The target is large ribosomal subunit protein uL24 from a Planctomycetaceae bacterium: MAIRIKVGDMVKVLAGDDREEGRVTSINHATRMVVVEGMNKVKKSVRRSQKNPRGGKLDKEMPLPISRVQFLCPSCGKGTRLGARVNADKSKVRHCKKCKWEEEISPARSN

The starting binder is an antibody Fv with a heavy and a light chain: VH: EVHLVESGGGLVQPGRSLRLSCAASGFTFSSYWMHWVRQAPGKGLEWVSDINPQSDFIGYADSVKGRFTVSRDNAKNSLYLQMNSLRGEDTAIYYCAKGAVVTHYGSGLAMAVWGQGTTVTVSS VL: DIQMTQSPILLSASVGDRVTITCRASQSVNYFLNWYQQRTNGSPRLLIYAADRLHSGVPSRFSGSGSGTDFTLTINSLQPDDEADYYCQQSFGGDPVTFGAGTRLEIK

This is the structural model for those sequences.
Amino acid sequence: MAIRIKVGDMVKVLAGDDREEGRVTSINHATRMVVVEGMNKVKKSVRRSQKNPRGGKLDKEMPLPISRVQFLCPSCGKGTRLGARVNADKSKVRHCKKCKWEEEISPARSN
Amino acid sequence: EVHLVESGGGLVQPGRSLRLSCAASGFTFSSYWMHWVRQAPGKGLEWVSDINPQSDFIGYADSVKGRFTVSRDNAKNSLYLQMNSLRGEDTAIYYCAKGAVVTHYGSGLAMAVWGQGTTVTVSS
Amino acid sequence: DIQMTQSPILLSASVGDRVTITCRASQSVNYFLNWYQQRTNGSPRLLIYAADRLHSGVPSRFSGSGSGTDFTLTINSLQPDDEADYYCQQSFGGDPVTFGAGTRLEIK
Repeated sequence: MAIRIKVGDMVKVLAGDDREEGRVTSINHATRMVVVEGMNKVKKSVRRSQKNPRGGKLDKEMPLPISRVQFLCPSCGKGTRLGARVNADKSKVRHCKKCKWEEEISPARSN
Repeated sequence: EVHLVESGGGLVQPGRSLRLSCAASGFTFSSYWMHWVRQAPGKGLEWVSDINPQSDFIGYADSVKGRFTVSRDNAKNSLYLQMNSLRGEDTAIYYCAKGAVVTHYGSGLAMAVWGQGTTVTVSS
Repeated sequence: DIQMTQSPILLSASVGDRVTITCRASQSVNYFLNWYQQRTNGSPRLLIYAADRLHSGVPSRFSGSGSGTDFTLTINSLQPDDEADYYCQQSFGGDPVTFGAGTRLEIK
């Protein structure tokens, strides 16, 4: 299925009883993984170099499966799955399934 | 040119029914939210109802819930408002309006084009 | 429901003036706020959408600002044809659409 979430969207990360929100910074369409700002951090060891003369562990945001996030609608404030439609004039729209919010994602085409 | 033409208004007694129609032309009707907005004599605008392109998301003002039903026929480029159990306070000009789609911030469903209105008078 | 309060109810000004009309929401509507003009015996006309975006074909002397609960419509260099009623309207998702009660702008 097509990924309807875009880079720059606010999303709600679904994890146990704790729910956290963040902005999508990257999407891998082939693996269906997303990176969310401030989420899923791991420490990555770096060796000493001219770039990192002290070395040590740095945080790195790791990808999450897209099934673990929901779009956070700016109009109703709820986590939602996005719908999509292709209109008769070939314009494409994504929309909230819980409220009236929608956004054109590609414009109408001339016949 | 986008045109919306309302019809079906008239004088009716309280408790009776009317069906308003809105004929649309000059745009792809099936792509847009449609709205009904009314204006009582000498008063401001009051949203009545809206309906999305697929008719699977519909809203009503509390003042009309249970009495009014919005529908659309995309094959006929037409929007309808069935008004049952009419009251004096339903007396108004009823406007049909076409929603807009905004590409940058998502849609707040601004009402970009309005018809001329059709007058409904509910009186004994 | 989200109540929209407009002020002033009546505004009288001269051609060339800069005028402002305010709209306050009873709770945040984010940027989901639109402005309409209605001339005597006319249908409403969209001026501003998404709080501050000028609708196509509207003169650039109209502008909007604000977010959350407090919004302003500004008309720079008032023209005779600007005599009208003005309405704000919110369409914040999940809630019914509501309009302000309107502001009548009269030209001296």

The site takes in the target's loop around Pro74, Ser75 and Cys76, the stretch from Arg85 to Asp89, and a lysine-rich loop, Lys97 to Trp101, that leads into an acidic strand, Glu102 to Glu104. Binder residues are marked heavy or light and numbered sequentially along each chain, without an antibody numbering scheme. All structures and binding outcomes here are computational estimates, and none has been measured. Each step is compared with the reference, the best design so far, which at first is the starting binder.

Light Ser91, in CDR-L3, only grazes target Ser75. What comes of swapping light serine 91 to threonine?

Prediction: Binding is essentially unchanged in the model, and the reference stays. Threonine is just as marginal to target Ser75. The backbone of light Gly94 gains a hydrogen bond to target Lys100, without evident benefit.

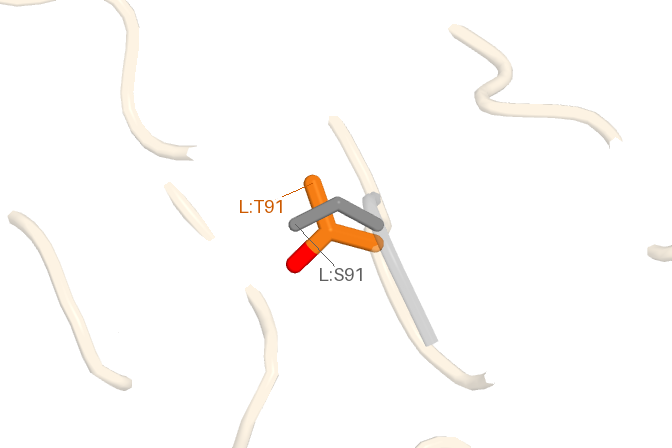
Light serine 91 to threonine, with the old side chain gray and the new one orange; target residues, blue in close-ups, are too distant to appear here. Throughout, dashed lines are the polar contacts of just the one model drawn; the text goes by what most predictions agree on, which may be fewer bonds.

Heavy Gln54, in CDR-H2, lies just within reach of target Arg85. How does heavy glutamine 54 to glutamate fare?

Prediction: The swap is predicted to weaken binding greatly and is dropped. The model cannot place the variant reliably, so no contacts explain the loss. Putting an acid near an arginine does not guarantee a useful salt bridge.

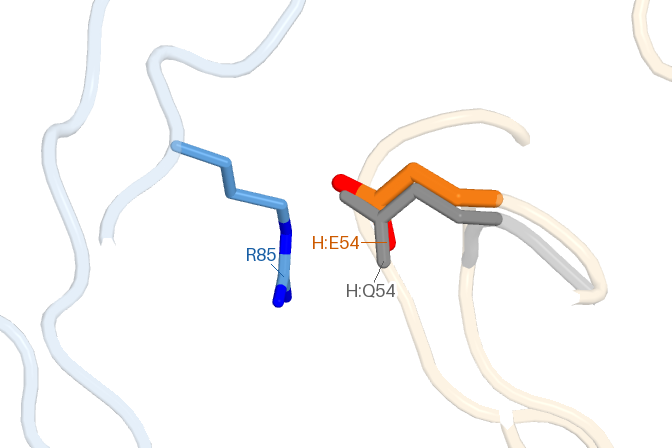
Heavy glutamine 54 to glutamate, beside target Arg85.

Heavy Leu109, in CDR-H3, rests against target Lys100. What follows from changing heavy leucine 109 to serine?

Prediction: The variant comes out level with the reference and is not kept. Serine hardly reaches target Lys100, and heavy Phe57 also loses contact with that lysine, while heavy Val101 gains contact with target Glu102. These shifts may offset one another.

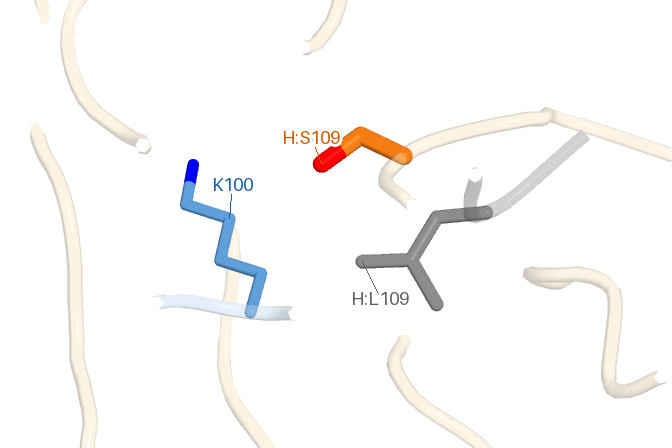
Heavy leucine 109 to serine, beside target Lys100.

Light Tyr31, in CDR-L1, brushes target Pro74. What is the effect of light tyrosine 31 to leucine?

Prediction: The predicted effect is neutral, so tyrosine remains. Leucine makes no lasting contact with the target, and heavy Phe57 again loses touch with target Lys100. The tyrosine ring probably contributes little at this edge of the interface.

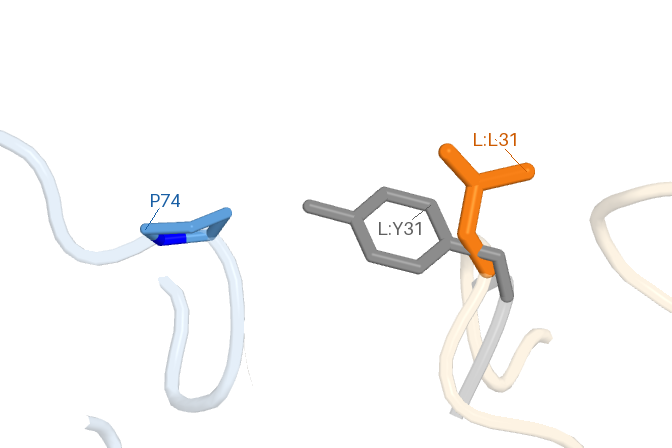
Light tyrosine 31 to leucine, near target Pro74.

In CDR-H3, heavy Gly106 skims target Trp101 and Glu102, and heavy Ser107 shares a backbone hydrogen bond with that glutamate. What happens with heavy glycine 106 to phenylalanine and heavy serine 107 to arginine together?

Prediction: The variant is far less likely to bind, by the model, and both swaps are discarded. No dependable complex emerges. Two bulky side chains might crowd a close approach between backbones, or the loop may need glycine's flexibility, but neither swap can be blamed alone.

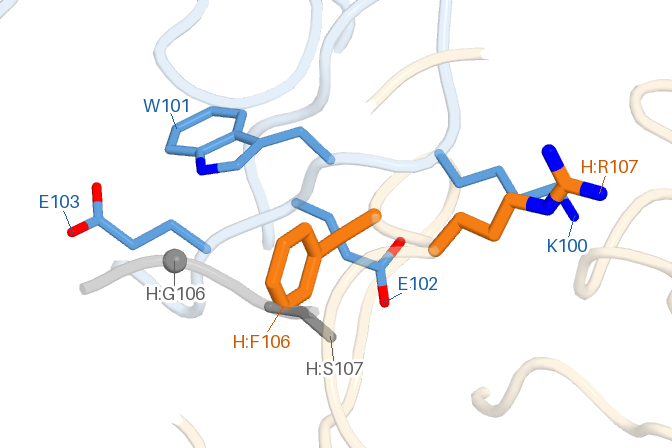
Heavy glycine 106 to phenylalanine and serine 107 to arginine, laid onto the earlier design's pose beside target Lys100 through Glu103.

Heavy Ser31, in CDR-H1, sits against target Asn87 and hydrogen-bonds through its backbone to target Arg85. Where does heavy serine 31 to glutamate leave the design?

Prediction: It comes out behind in the prediction, and serine stays. The variant's placement is uncertain, so any reason is tentative: glutamate may be too long, and its charge could be unwelcome near target Asp89.

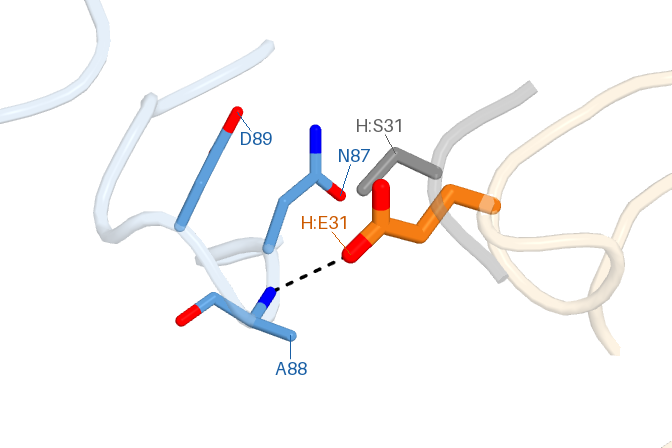
Heavy serine 31 to glutamate, with target Asn87, Ala88 and Asp89.

Light Phe92, in CDR-L3, leans on target Ser75. What does light phenylalanine 92 to tyrosine do?

Prediction: This swap is predicted to strengthen binding, and the variant becomes the reference. Tyrosine contacts target Cys76 as well as Ser75. Elsewhere, heavy Trp33 settles against target Glu102, and the light Gly94 backbone hydrogen-bonds to target Lys100. Keeping the ring while adding a hydroxyl plausibly suits a target loop with exposed polar backbone groups.

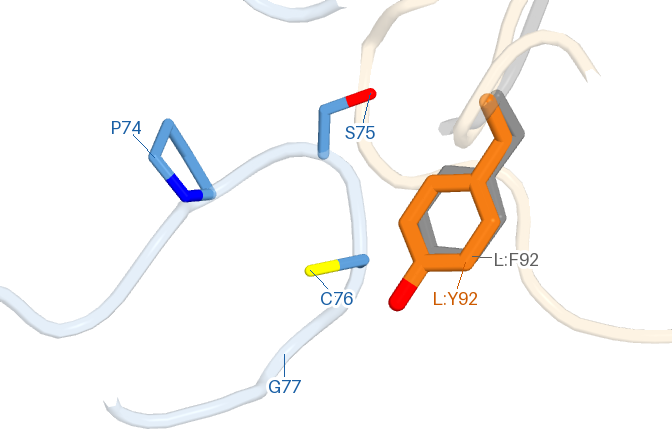
Light phenylalanine 92 to tyrosine, with target Pro74, Ser75, Cys76 and Gly77.

Heavy Phe57, in CDR-H2, lies across target Lys98, Cys99 and Lys100. How does the design respond to heavy phenylalanine 57 to tryptophan?

Prediction: The predicted effect is positive, and the swap joins light Tyr92 in the reference. Tryptophan keeps those contacts and extends to target Lys97. Lysines have long hydrocarbon stems, and a broader ring probably covers them better, enough to outweigh a lost backbone hydrogen bond between heavy Val102 and target Glu104.

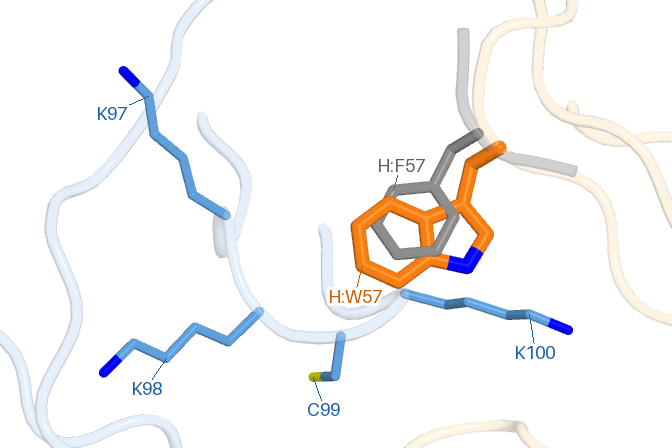
Heavy phenylalanine 57 to tryptophan, with target Lys97, Lys98, Cys99 and Lys100.

Light Gly93, in CDR-L3, now forms backbone hydrogen bonds with both target Ser75 and Lys100. What results from light glycine 93 to arginine?

Prediction: The variant falls far behind in the prediction and is set aside. Arginine touches target Cys76 and retains a hydrogen bond to Ser75, but the bonds to the backbones of target Ser75 and Lys100 disappear. Light Tyr92 also trades its contact with target Cys76 for a hydrogen bond to the Ser75 backbone. Making room for a side chain likely disrupts the close fit that glycine allows.

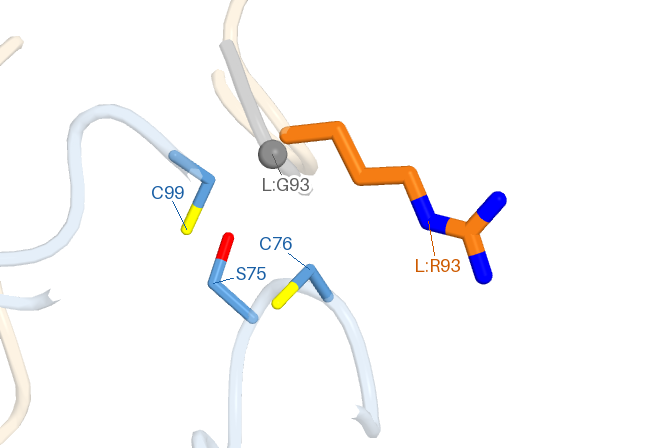
Light glycine 93 to arginine, with target Ser75, Cys76 and Cys99.

Heavy Asp50, in CDR-H2, meets target Lys100 in a salt bridge, while heavy Val101, in CDR-H3, touches target Glu104. What if a step combines heavy aspartate 50 to tyrosine with heavy valine 101 to glutamine?

Prediction: The predicted effect is strongly negative, and the reference stands. The model finds no trustworthy arrangement for the complex. Tyrosine cannot supply the charge for the salt bridge, which is a plausible cause, though this step does not separate the two swaps.

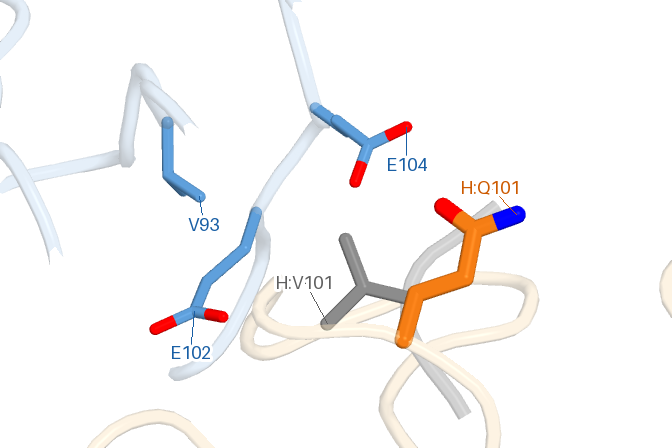
Heavy valine 101 to glutamine, with the variant laid onto the earlier design's pose near target Val93, Glu102 and Glu104.

Light Gly93 still links the backbones of target Ser75 and Lys100 in the reference. What about light glycine 93 to tryptophan?

Prediction: Binding is predicted to weaken sharply, so glycine is retained. There is no reliable structure to inspect. Since a flexible charged residue and a rigid aromatic one both fare badly, bulk or the loss of glycine's backbone freedom seems a likelier cause than charge.

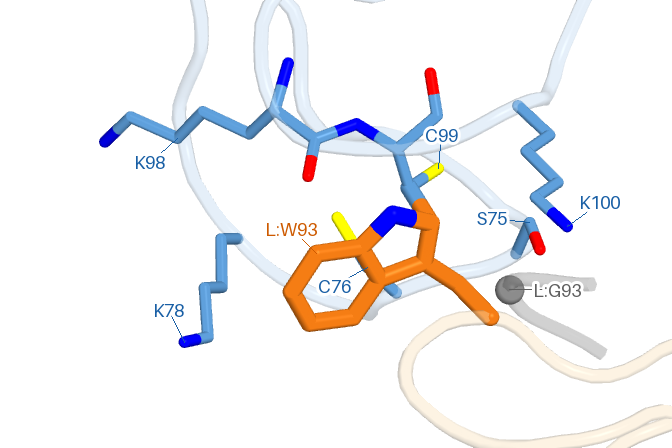
Light glycine 93 to tryptophan, with target Ser75, Cys76, Lys78 and Lys98 through Lys100.

In the current reference, heavy Ser31 contacts target Asn87. How does heavy serine 31 to leucine turn out?

Prediction: By the model, the variant is less likely to bind, and it is not carried forward. Leucine reaches target Asp89 as well as Asn87, but heavy Asp50 loses its close packing with target Lys100, as does heavy Pro53 with target Arg85. Together with the glutamate result, this suggests that larger side chains fit poorly here.

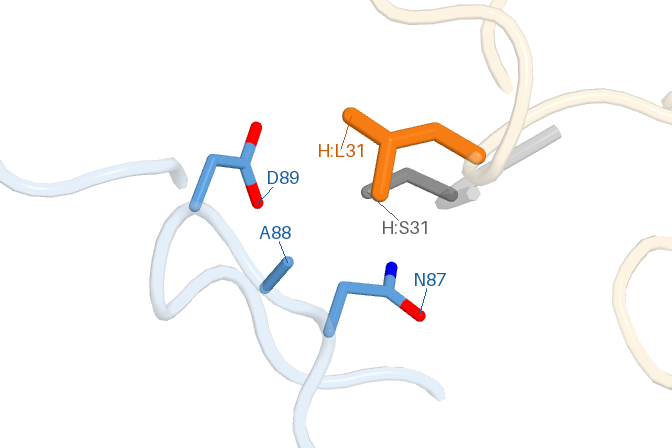
Heavy serine 31 to leucine, with target Asn87, Ala88 and Asp89.

Within CDR-H3, heavy Val101 rests on target Glu104, and heavy Gly108 has no consistent partner. What do heavy valine 101 to proline and heavy glycine 108 to proline do together?

Prediction: The pair comes out ahead in the prediction, and both enter the reference. Heavy Pro101 has no stable target contact, while heavy Pro108 meets target Glu102. Heavy Val102 now lies against target Val93 and Glu104 and regains its backbone hydrogen bond with the latter. Prolines restrict backbone motion and may hold the loop in a shape that matches the target strand, although neither can be credited separately.

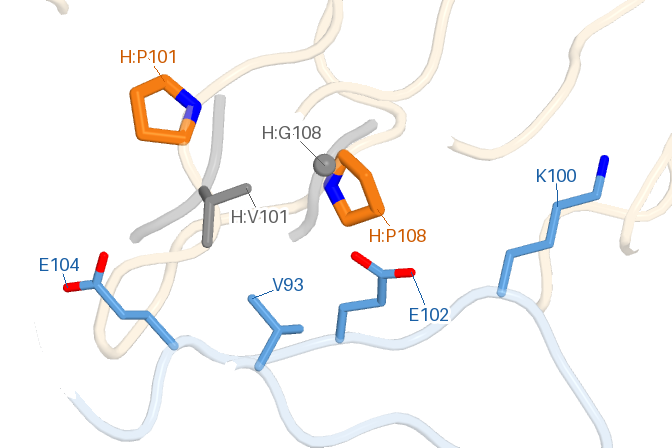
Heavy valine 101 to proline and glycine 108 to proline, with target Val93, Lys100, Glu102 and Glu104.

Heavy Ser30, in CDR-H1, makes only glancing contact with target Asn87 and Ala88. What comes of heavy serine 30 to glycine?

Prediction: The variant is more likely to bind, by the model, and becomes the reference. Glycine itself merely grazes target Ala88, but heavy Thr28 now contacts that alanine, and heavy Ser31 hydrogen-bonds to the backbones of target Ala88 and Asp89. Glycine may let the loop turn so that its neighbours fit better.

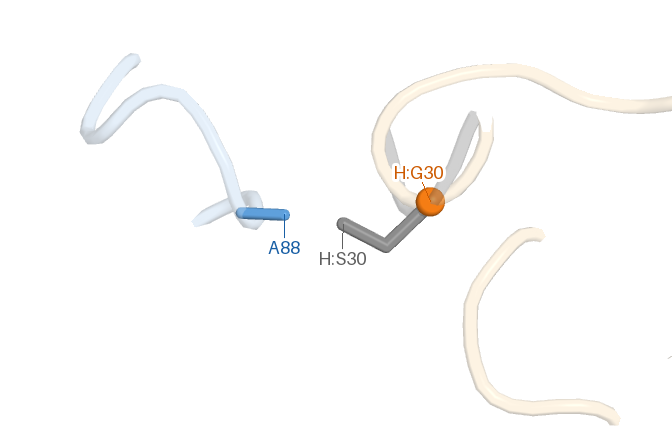
Heavy serine 30 to glycine, near target Ala88.

The best design overall carries light Tyr92 with heavy Gly30, Trp57, Pro101 and Pro108. It comes out far ahead of the start in the prediction, and its interface is modelled with confidence. Its sequence is: VH: EVHLVESGGGLVQPGRSLRLSCAASGFTFGSYWMHWVRQAPGKGLEWVSDINPQSDWIGYADSVKGRFTVSRDNAKNSLYLQMNSLRGEDTAIYYCAKGAPVTHYGSPLAMAVWGQGTTVTVSS VL: DIQMTQSPILLSASVGDRVTITCRASQSVNYFLNWYQQRTNGSPRLLIYAADRLHSGVPSRFSGSGSGTDFTLTINSLQPDDEADYYCQQSYGGDPVTFGAGTRLEIK

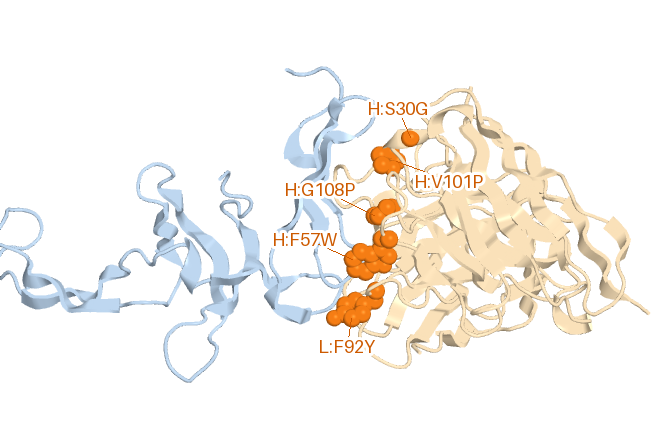
The whole final complex, with the target pale blue, the binder pale orange and the side chains that differ from the start as orange spheres.

For this target, the predictions favor a binder that surrounds target Lys100 and Glu102. An acid at heavy 50 pairs with the lysine, and heavy Trp33 lies against both residues while hydrogen-bonding to the glutamate. Aromatic rings suit the nearby loops: tryptophan at heavy 57 spans target Lys97 to Lys100, phenylalanine at light 32 meets target Pro74, Ser75 and Trp101, and tyrosine at light 92 hydrogen-bonds to the backbones of target Cys76 and Gly77 in the final model.

The predictions also favor residues that let backbones approach closely. These are glycine at light 93, glycine at heavy 30 beside a small polar serine at heavy 31, and the proline pair at heavy 101 and 108, with heavy Val102 lying along the target's acidic strand. Light 31, light 91 and heavy 109 tolerate the swaps tried. The changes to avoid are large side chains at light 93 or heavy 31, glutamate at heavy 54, the bulky pair at heavy 106 and 107, and tyrosine at heavy 50 combined with glutamine at heavy 101.